Tuning a minibinder against a methyltransferase

The surface this binder covers on its target, a methyltransferase, consists of a helix and several neighbouring loops, where nonpolar patches lie among charged side chains. The binder is a helical chain of 67 residues. All structures and binding effects here are computed, and only experiments could confirm them.

Target sequence: MTSSATPRSSSATRRSLLAGGAMAAVALAAGCKPKQGDSDAAAADAAPEVEGPPEGSLEWAVVGPWRAGDRPRDEFRHPMETLRFFGLQPSMTVVDFWPGSGWYTEIVAPYLKAGKGTYYAALFAVGPGSDPAQGALNTAFEQRFTGDRRLYGNIEITAFGATSGPAAPAGTADLALFMRTLHAWMAAGIVEKAFADAFSALRPGGVLGIEQHRLEADEDQDPAAANGYVQEAFVRQLAAEAGFVFVESSEVNANEADTKDHPFGVETLAPQRLTAPQGQPANPAFDRGPYDAIGESDRMTLKFRKPE

Starting binder: SDEELVKLIKENPELFAKGLAEIVRLASSLDFKEETVKKALSKFPGVDVDKVYDFFSSPKVRRLLLR

Modelled complex:
């Protein structure tokens, strides 16, 4: 069953992907095995019914088989709890600023497709003189996510950058996401524009959700966030200056194992796993063990609201 | 290198994007190995496997991609 709404095919009819355990349990199977009288009706009682999460639920989107390669990071990122904390609902319009590889896109887009919501991917704003890497990554994102409309729906592609237009039509979004992006925008000098563009895209009462590598409160905030860590107080100030009201923080993405003093900044940690300073070749002799053992960085998880 | 990358993209943009999208799909693994990636890329005729892998493995690209 490849269609989410109207399955007509028997060959892909795999509503349940789990082995429905049961034989002894049940024997019975469904195979041609009924023959010893156990079991046509035994189909009703034979194997324990295997239930996956209901299609279209957030749980369904988080555990979906299309995410098999990315789900190992769920233990560090807690995507279900994070998205519930932001108040994600299936009928929402969501704008995701610089979704990267689409780690959250794999969850949010199927969820919104199933609930008749809308997902905006604000990709890199590329033009003459842009880093060719950004254009290539935009193309890869588009190939992956607009090529499977049955799963991801009709993803809206927009752009965010220093001189970009709206990331979504003004006043239309219920939720805007800044997922591990702030340090890159601070380094590029566009973080204030990001908050302004999110504010403009959100309806009155709409939510800005932020996840970010967290600098200790008693450190000095580098305005360029060169080590990739950002103070919560600095983020709250940026949001307030853009007109947002702070709602709540969560410790769901905290990791006290992160000492925040890594040789190449936060990108020493997974998933970037740097082994040398930026601009230098990878060093195969660098001992990854202590940094991989940390998992991923300690992170703030913050919710803000555009006033009514 | 940047010039070579721009040439590679311009010459085969759709094929390059498909190869890179496959690398992106593989990149969430903690044990992301060069030979595994290059084997997957070799399935795309006309792709310069070594150049696409070098692009993906660069710290600049990993910073933009793997957040």
């Amino acid at each position: 069953m490849t269609s989410s709404a109207t399955p007509r095919s028997s060959s892909a009819t795999r509503r349940s992907l789990l082995a429905g355990g049961a034989m002894a349990a049940v024997a019975l199977a469904a195979g041609c095995k009924p023959k010893q009288g156990d079991s046509d009706a035994a189909a009703a009682d034979a194997a324990p019914e295997v239930e996956g999460p209901p299609e279209g639920s957030l749980e369904w989107a988080v555990v979906g088989p299309w995410r098999a390669g990315d789900r190992p990071r769920d233990e560090f990122r807690h995507p279900m709890e994070t998205l519930r904390f932001f108040g994600l609902q299936p009928s929402m319009t969501v704008v995701d600023f610089w979704p990267g590889s689409g780690w959250y896109t794999e969850i949010v887009a199927p969820y919104l497709k199933a609930g008749k919501g809308t997902y905006y991917a604000a990709l890199f704003a590329v033009g003459p003189g842009s880093d060719p890497a950004q254009g290539a990554l935009n193309t890869a994102f588009e190939q992956r996510f607009t090529g499977d409309r049955r799963l991801y729906g009709n993803i809206e592609i927009t752009a965010f950058g220093a001189t970009s237009g709206p990331a979504a039509p003004a006043g239309t979004a219920d939720l805007a996401l800044f997922m591990r992006t702030l340090h890159a925008w601070m380094a590029a000098g566009i973080v204030e524009k990001a908050f302004a563009d999110a504010f403009s895209a959100l309806r009155p009462g709409g939510v800005l959700g932020i996840e970010q590598h967290r600098l200790e409160a008693d450190e000095d905030q580098d305005p360029a966030a060169a080590n990739g860590y950002v103070q919560e107080a600095f983020v709250r100030q940026l949001a307030a200056e853009a007109g947002f009201v702070f709602v709540e923080s969560s410790e769901v993405n905290a990791n006290e194992a992160d000492t925040k003093d890594h040789p190449f900044g936060v990108e020493t940690l997974a998933p970037q796993r740097l082994t040398a300073p930026q601009g230098q070749p990878a060093n195969p002799a660098f001992d990854r063990g202590p940094y991989d053992a940390i998992g991923e960085s300690d992170r703030m998880t913050l919710k803000f609201r555009k006033p009514e | 290198s940047d010039e070579e990358l721009v040439k590679l993209i311009k010459e085969n943009p759709e094929l390059f994007a498909k190869g890179l999208a496959e690398i992106v799909r593989l990149a969430s693994s903690l044990d992301f190995k060069e030979e595994t990636v290059k084997k997957a890329l070799s399935k795309f005729p006309g792709v310069d496997v070594d150049k696409v892998y070098d692009f993906f493995s660069s710290p600049k690209v990993r910073r933009l991609l793997l957040r």

Each candidate is made from, and compared with, the best design so far, called the parent sequence. Substitutions always refer to the binder.

Is predicted binding better after p.Arg63His/p.Leu66Val, or not? Arg63, in the binder's fifth helix, forms a salt bridge with the target's Glu267 and touches Gln278; Leu66, in the tail, rests against target Pro271 and hydrogen-bonds to Gln272 through its backbone. Predicted binding is worse. The candidate cannot be placed reliably on the target. Histidine is shorter than arginine and mostly uncharged, so a lost salt bridge is plausible, but valine may also contribute.

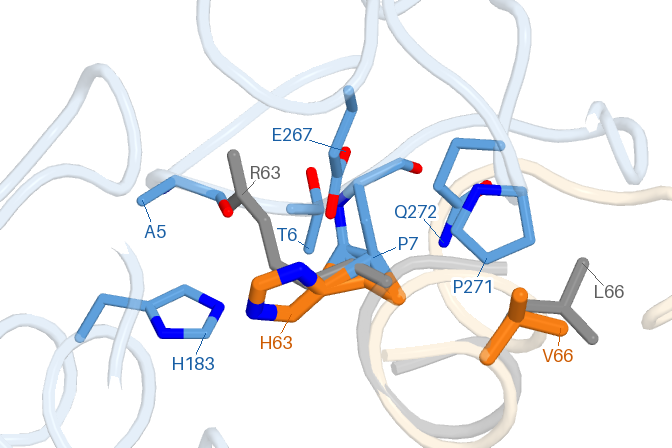
The p.Arg63His/p.Leu66Val sites with target Glu267, Pro271 and Gln272; close-ups show old side chains in gray, new ones in orange and target residues in blue. Here and below, any dashes link polar atoms that lie close in one sampled model; a bond that most other predictions lack is treated as absent in the text.

Is p.Arg25Lys/p.Phe32Pro/p.Lys33Asp a neutral change? Arg25, in the second helix, grazes the target's Gly69, while loop residues Phe32 and Lys33 make no lasting contact. No, it is predicted to be beneficial, and all three are carried forward. The binder shifts, Lys25 meets target Arg144, and binder Asp31 gains a salt bridge with Arg273. Pro32 and Asp33 still make no lasting contact, so any help from them is probably indirect, through loop shape or charge.

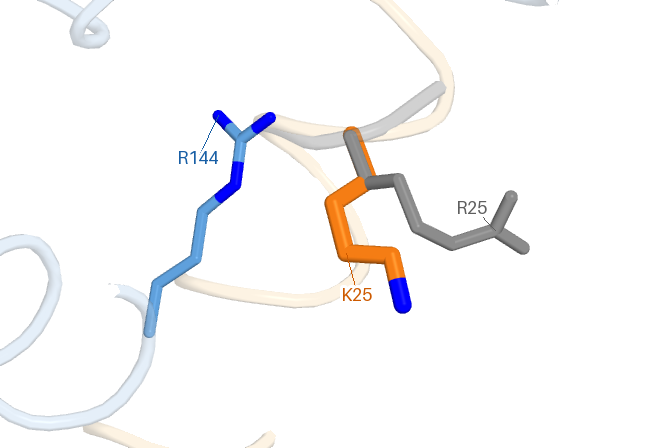
The p.Arg25Lys site with target Arg144.

Would skipping p.Leu20Ile/p.Ser29His mean missing a better predicted binder? Leu20, in the second helix, lies against the target's Ala140, and loop residue Ser29 hydrogen-bonds to the backbone of target Gly69 and Asp70. No, modelled binding is about the same, and the parent stays. Ile20 keeps the Ala140 contact, His29 only brushes Pro72 and Arg73, and the repositioned binder's Pro59 leaves Leu274. The serine's hydrogen bonds seem dispensable here.

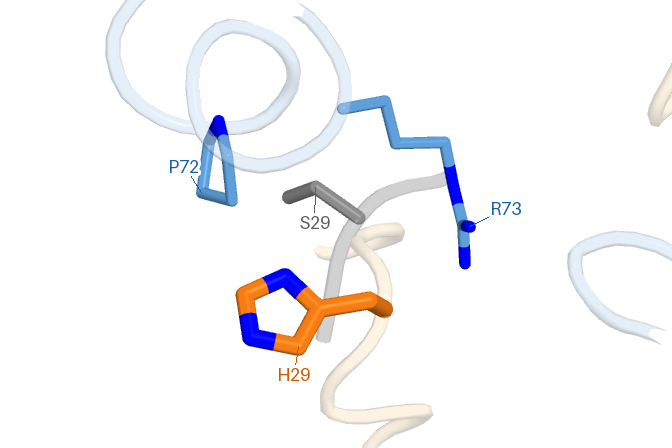
The p.Ser29His site with target Pro72 and Arg73, the old binder overlaid on the new pose.

Is p.Lys18Ser expected to leave the target more firmly bound? Lys18, in the second helix, only skims the target's Gln143. No, just as firmly in the prediction, so it is not adopted. Ser18 is equally peripheral. The binder moves, gaining hydrogen bonds from the backbone of its Phe16 and Leu20 to Gln143 while losing contacts with target Asp70, Asp131 and Gln272. Gains and losses may cancel.

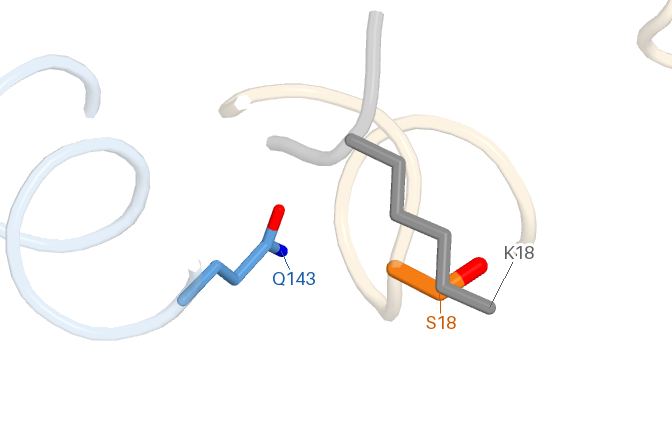
The p.Lys18Ser site with target Gln143.

Does p.Lys18Ala/p.Arg63Asn improve modelled binding, or not? Lys18 still skims the target's Gln143, and Arg63 pairs with Glu267 and touches Gln278. It does not; computed binding is worse. Ala18 stays peripheral, and Asn63 offers Glu267 a neutral hydrogen bond in place of the salt bridge. The binder shifts, gaining some packing but losing its Ser28 bond to Asp70. Since position 18 tolerated serine, the missing charge at 63 is the likelier cause, though it is not tested alone.

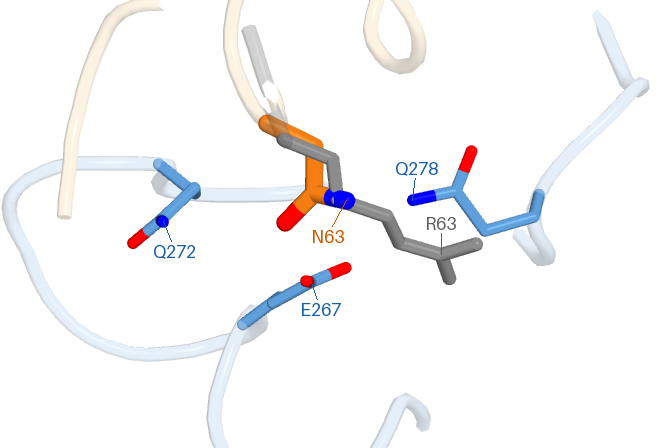
The p.Arg63Asn site with target Glu267, Gln272 and Gln278.

Is p.Ala21Gly neutral as far as computed binding goes? Ala21, in the second helix, makes glancing contact with the target's Ala140. No, the prediction improves, and Gly21 joins the parent sequence. The binder resettles, with the backbone of its residues 16, 17 and 21 hydrogen-bonding to Gln143, while contacts with Asp70, Asp131 and Gln272 are lost. Removing a methyl group may let the helices approach more closely. However, p.Lys18Ser made a similar exchange without benefit, so these contacts are only a partial explanation.

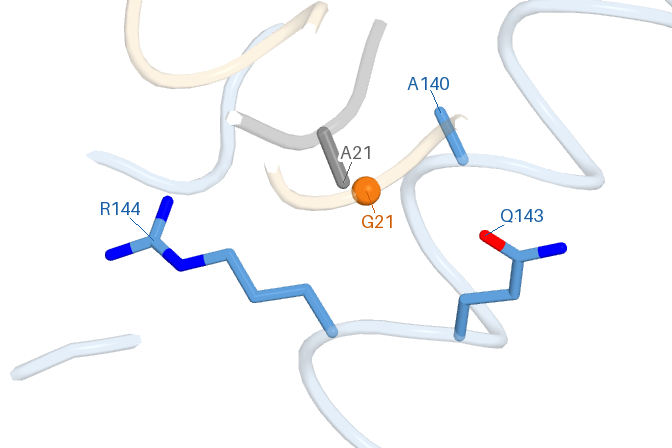
The p.Ala21Gly site with target Ala140, Gln143 and Arg144.

If p.Leu66Trp/p.Arg67Ala were left off the panel, would a better predicted binder be missed? Leu66 touches the target's Pro271, while the terminal Arg67 hydrogen-bonds to the backbone of Trp98 and lies against Arg180 and His183. No, predicted binding declines sharply. No dependable bound arrangement emerges. Tryptophan may crowd the tail, alanine cannot reach as arginine does, and either could be responsible.

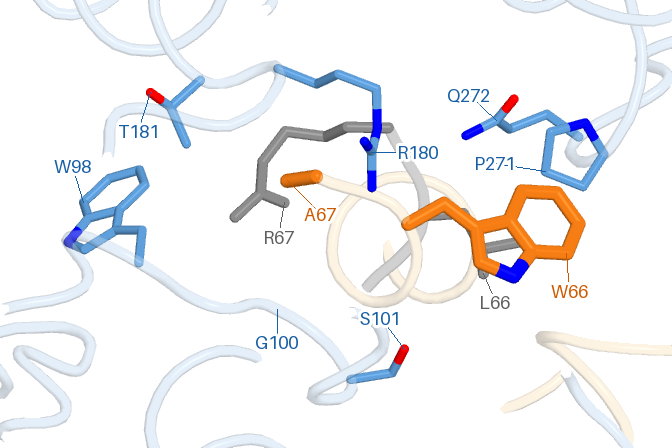
The p.Leu66Trp/p.Arg67Ala sites with target Trp98, Arg180, Pro271 and Gln272.

Is the target predicted to be held more firmly with p.Leu20Ala/p.Leu30Pro? Leu20 contacts the target's Thr139 and Ala140, with a backbone bond to Gln143; loop residue Leu30 lies against Ala270, Pro271 and Arg273. Yes, far more firmly by computation, and both are kept. Ala20 retains Ala140 and Gln143. Pro30 nestles among Arg73, Pro271 and Arg273, hydrogen-bonding to the last through its backbone. Binder Phe16 also gains Ala136, and Arg67 bonds to Arg77. A slimmer helix face and a stiffer loop could each help, but their shares cannot be separated.

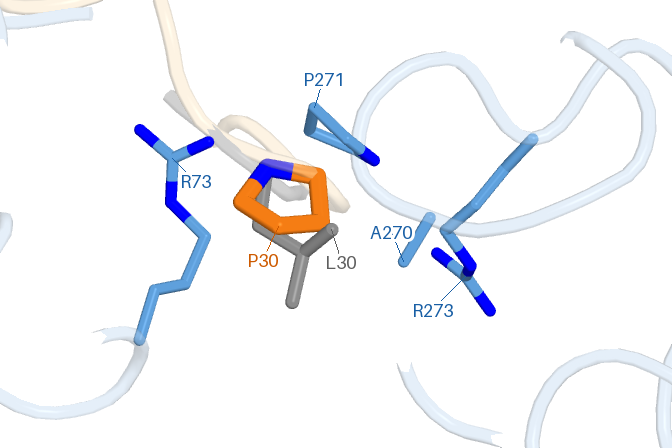
The p.Leu30Pro site with target Arg73, Ala270, Pro271 and Arg273.

Is computed binding better after p.Leu5Asp/p.Pro59Ser, or not? Leu5, in the first helix, touches the target's Pro132 and Ala133, and Pro59, in the fifth, touches Leu274. Better, yes, as modelled, and the pair enters the parent sequence. Ser59 hydrogen-bonds to Gln278 and the backbone of Gly279, which proline's side chain cannot do. Asp5 keeps Pro132, now also touched by binder Ile9, but sits near the like-charged Asp131. That makes serine the more appealing explanation, although neither substitution is isolated.

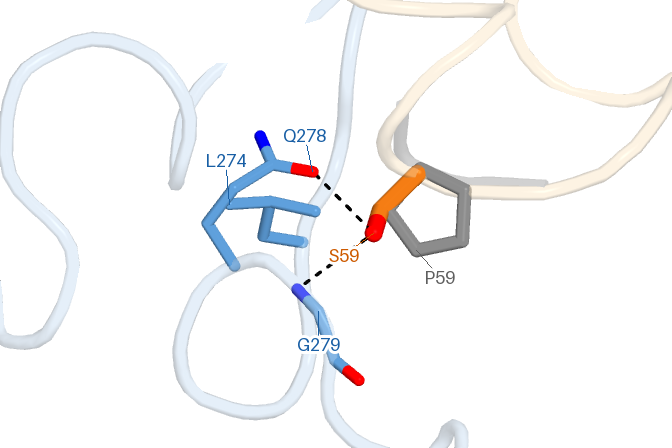
The p.Pro59Ser site with target Leu274, Gln278 and Gly279.

Does p.Ala17Val/p.Phe55Trp leave modelled binding unchanged? Ala17, in the second helix, bonds through its backbone to the target's Gln143, and Phe55, in the fourth, covers Ala133 and Ala136. No, it is predicted to be severely detrimental. The binder's position becomes uncertain. Both substitutions add bulk against the same target helix, where room is probably scarce.

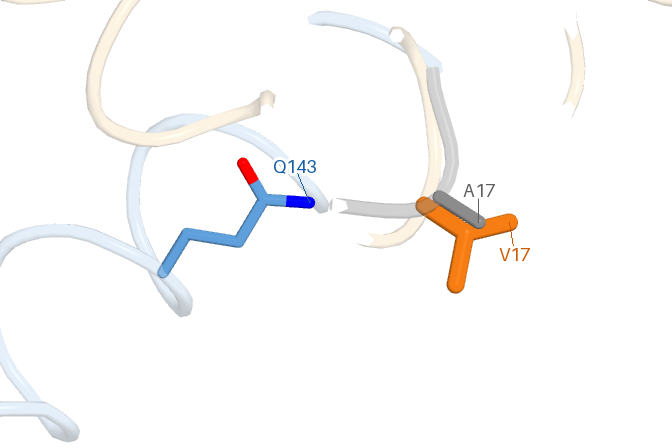
The p.Ala17Val site with target Gln143, the variant overlaid on the earlier design's pose.

Would passing over p.Ile9Val/p.Leu64Phe cost us a better predicted binder? Ile9, in the first helix, touches the target's Pro132; Leu64, in the fifth, sits among Phe124, Ala133, Gln134 and Leu137. No, expected binding falls steeply. In a shifted pose, Val9 meets Ala136 and Thr139, while Phe64 retains only Phe124 and Leu137. Binder Phe16 and Arg62 lose their bonds to Gln143 and Pro271. A flat ring may fit this pocket poorly, though valine could share the blame.

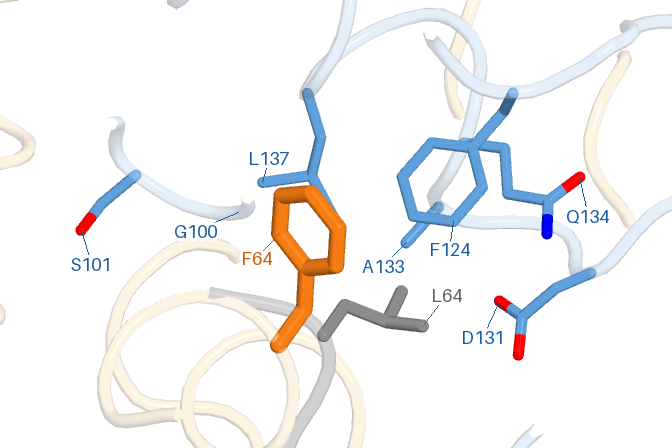
The p.Leu64Phe site with target Phe124, Ala133, Gln134 and Leu137.

Is p.Gly21Glu/p.Arg67Asn predicted to bind more firmly than the parent sequence? Gly21 bonds through its backbone to the target's Gln143, and Arg67 reaches Trp98, Arg180 and Thr181. No, much less firmly in the model. Glu21 has no lasting contact. Asn67 hydrogen-bonds to Arg77, Met179 and Arg180 but gives up Trp98, and the displaced binder loses its Pro30 contact with Arg73 and Ser59 bond to Gln278. Both added bulk at 21 and reduced reach at 67 are plausible causes.

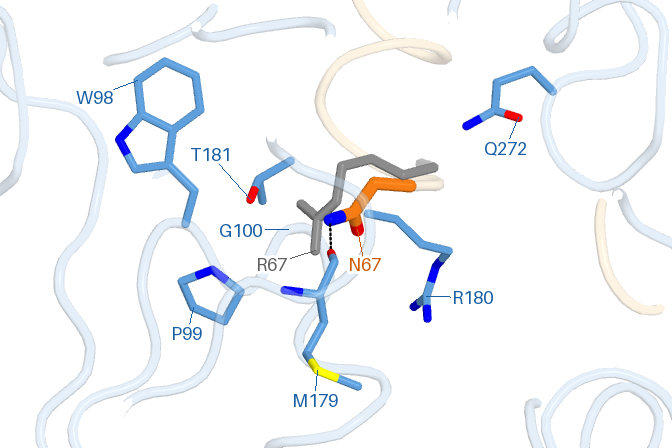
The p.Arg67Asn site with target Trp98, Met179, Arg180 and Thr181.

Does p.Ser29Leu make computed binding better, or not? In the current parent, loop residue Ser29 only brushes the target's Pro271. It makes predicted binding worse. Leu29 settles against Gly69, so an added contact need not be a gain. Histidine was tolerated here in an earlier pairing, and the contacts do not explain the decline.

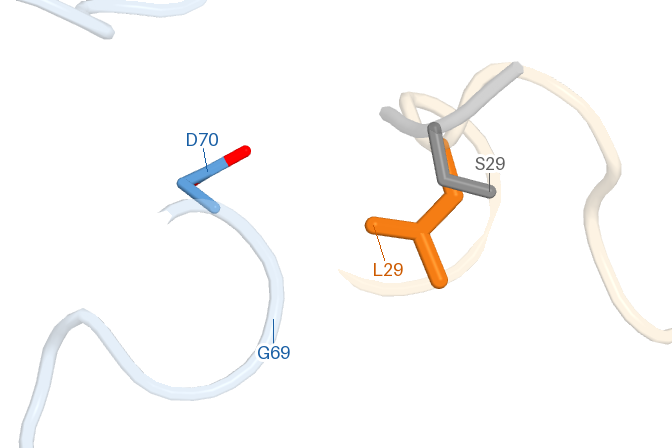
The p.Ser29Leu site with target Gly69 and Asp70.

Is p.Arg62Tyr a neutral change? Arg62, in the fifth helix, hydrogen-bonds to the backbone of the target's Pro271 and, through its own backbone, to Gln272. No, the computed effect is strongly detrimental. No trustworthy placement is found. A rigid tyrosine ring probably cannot reproduce the way arginine's flexible, charged side chain reaches a backbone oxygen.

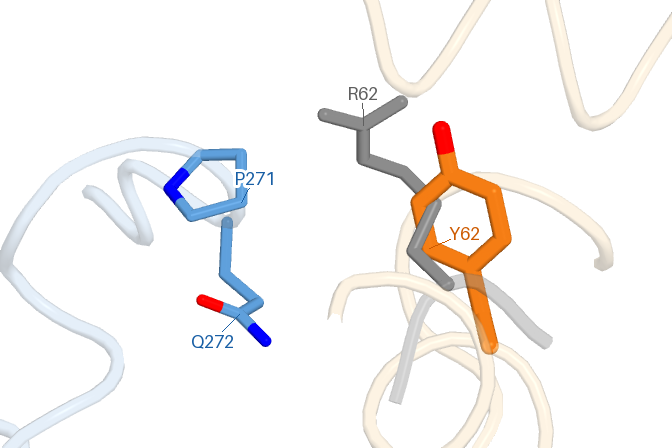
The p.Arg62Tyr site with target Pro271 and Gln272.

Would omitting p.Lys60Leu mean overlooking a better predicted binder? Lys60, in the fifth helix, forms a salt bridge with the target's Asp131 and a backbone bond to Gln278. No, predicted binding drops a long way. Leu60 merely grazes Asp131, Ala133 and Gln278, and binder Leu64 loses Ala133 and Gln134. The charge pair probably helps seat this helix, and leucine leaves the aspartate without that partner.

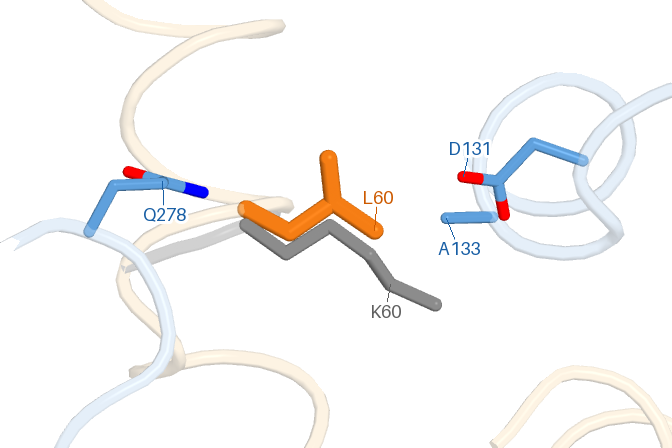
The p.Lys60Leu site with target Asp131, Ala133 and Gln278.

Is the target expected to be bound more firmly after p.Leu64Asn? Leu64 occupies the pocket lined by the target's Phe124, Ala133, Gln134 and Leu137. No, far less firmly, according to the prediction. Asn64 keeps only Leu137, and as the binder shifts, its Asp31 loses the salt bridge to Arg273 and its Arg62 the bond to Pro271. A polar amide seems ill suited to this largely nonpolar site. The phenylalanine candidate hints that shape matters too.

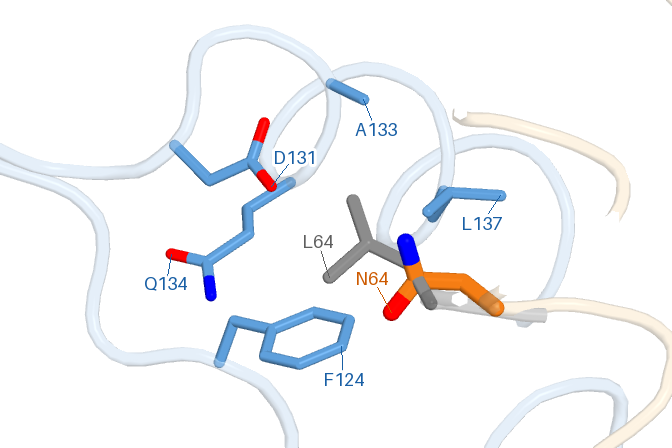
The p.Leu64Asn site with target Phe124, Ala133, Gln134 and Leu137.

Is modelled binding better with p.Ala20Lys/p.Arg67Glu, or not? Ala20 lies against the target's Ala140 and bonds to Gln143, while Arg67 engages Trp98, Arg180 and Thr181. It is predicted to be much worse. The complex has no convincing arrangement. Lysine puts a long, charged chain on a close-fitting face, and glutamate cannot donate arginine's side-chain hydrogen bonds; either may be enough.

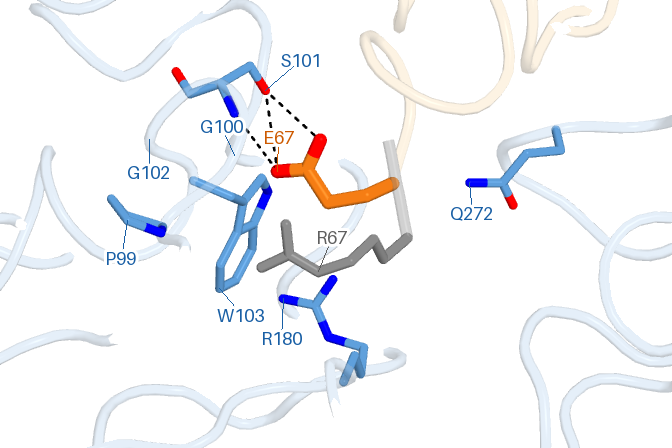
The p.Arg67Glu site with target Pro99, Gly100, Ser101 and Arg180.

The best design overall carries p.Leu5Asp/p.Leu20Ala/p.Ala21Gly/p.Arg25Lys/p.Leu30Pro/p.Phe32Pro/p.Lys33Asp/p.Pro59Ser. Its predicted binding is far better than the starting binder's, and its interface is modelled with confidence.

Final binder: SDEEDVKLIKENPELFAKGAGEIVKLASSPDPDEETVKKALSKFPGVDVDKVYDFFSSSKVRRLLLR

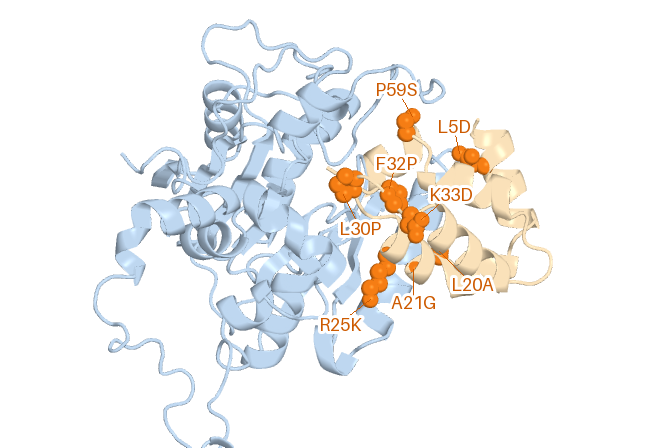
The whole final complex, with the target pale blue, the binder pale orange and side chains that differ from the start as orange spheres.

The predictions favor an interface carried by the binder's fifth helix and tail. Single substitutions support a positive Lys60 opposite the target's Asp131, a long hydrogen-bond donor, Arg62, by the Pro271 backbone, and an aliphatic Leu64 between Phe124 and Leu137. Paired substitutions, with less certainty, support Arg63 opposite Glu267, Leu66 against Pro271, Arg67 reaching Trp98, and a small polar Ser59 by Gln278.

Against the target helix bearing Ala140 and Gln143, they favor small binder residues: Ala17, Ala20 and Gly21, with only the glycine's benefit shown alone. Near target Arg273, they favor a loop presenting Pro30 and the acidic Asp31. The changes to avoid, on these predictions, are leucine at 29 or 60, tyrosine at 62 and asparagine at 64 and, more tentatively, added bulk at 17, 20, 21, 55 or 64 and loss of the arginines at 63 and 67.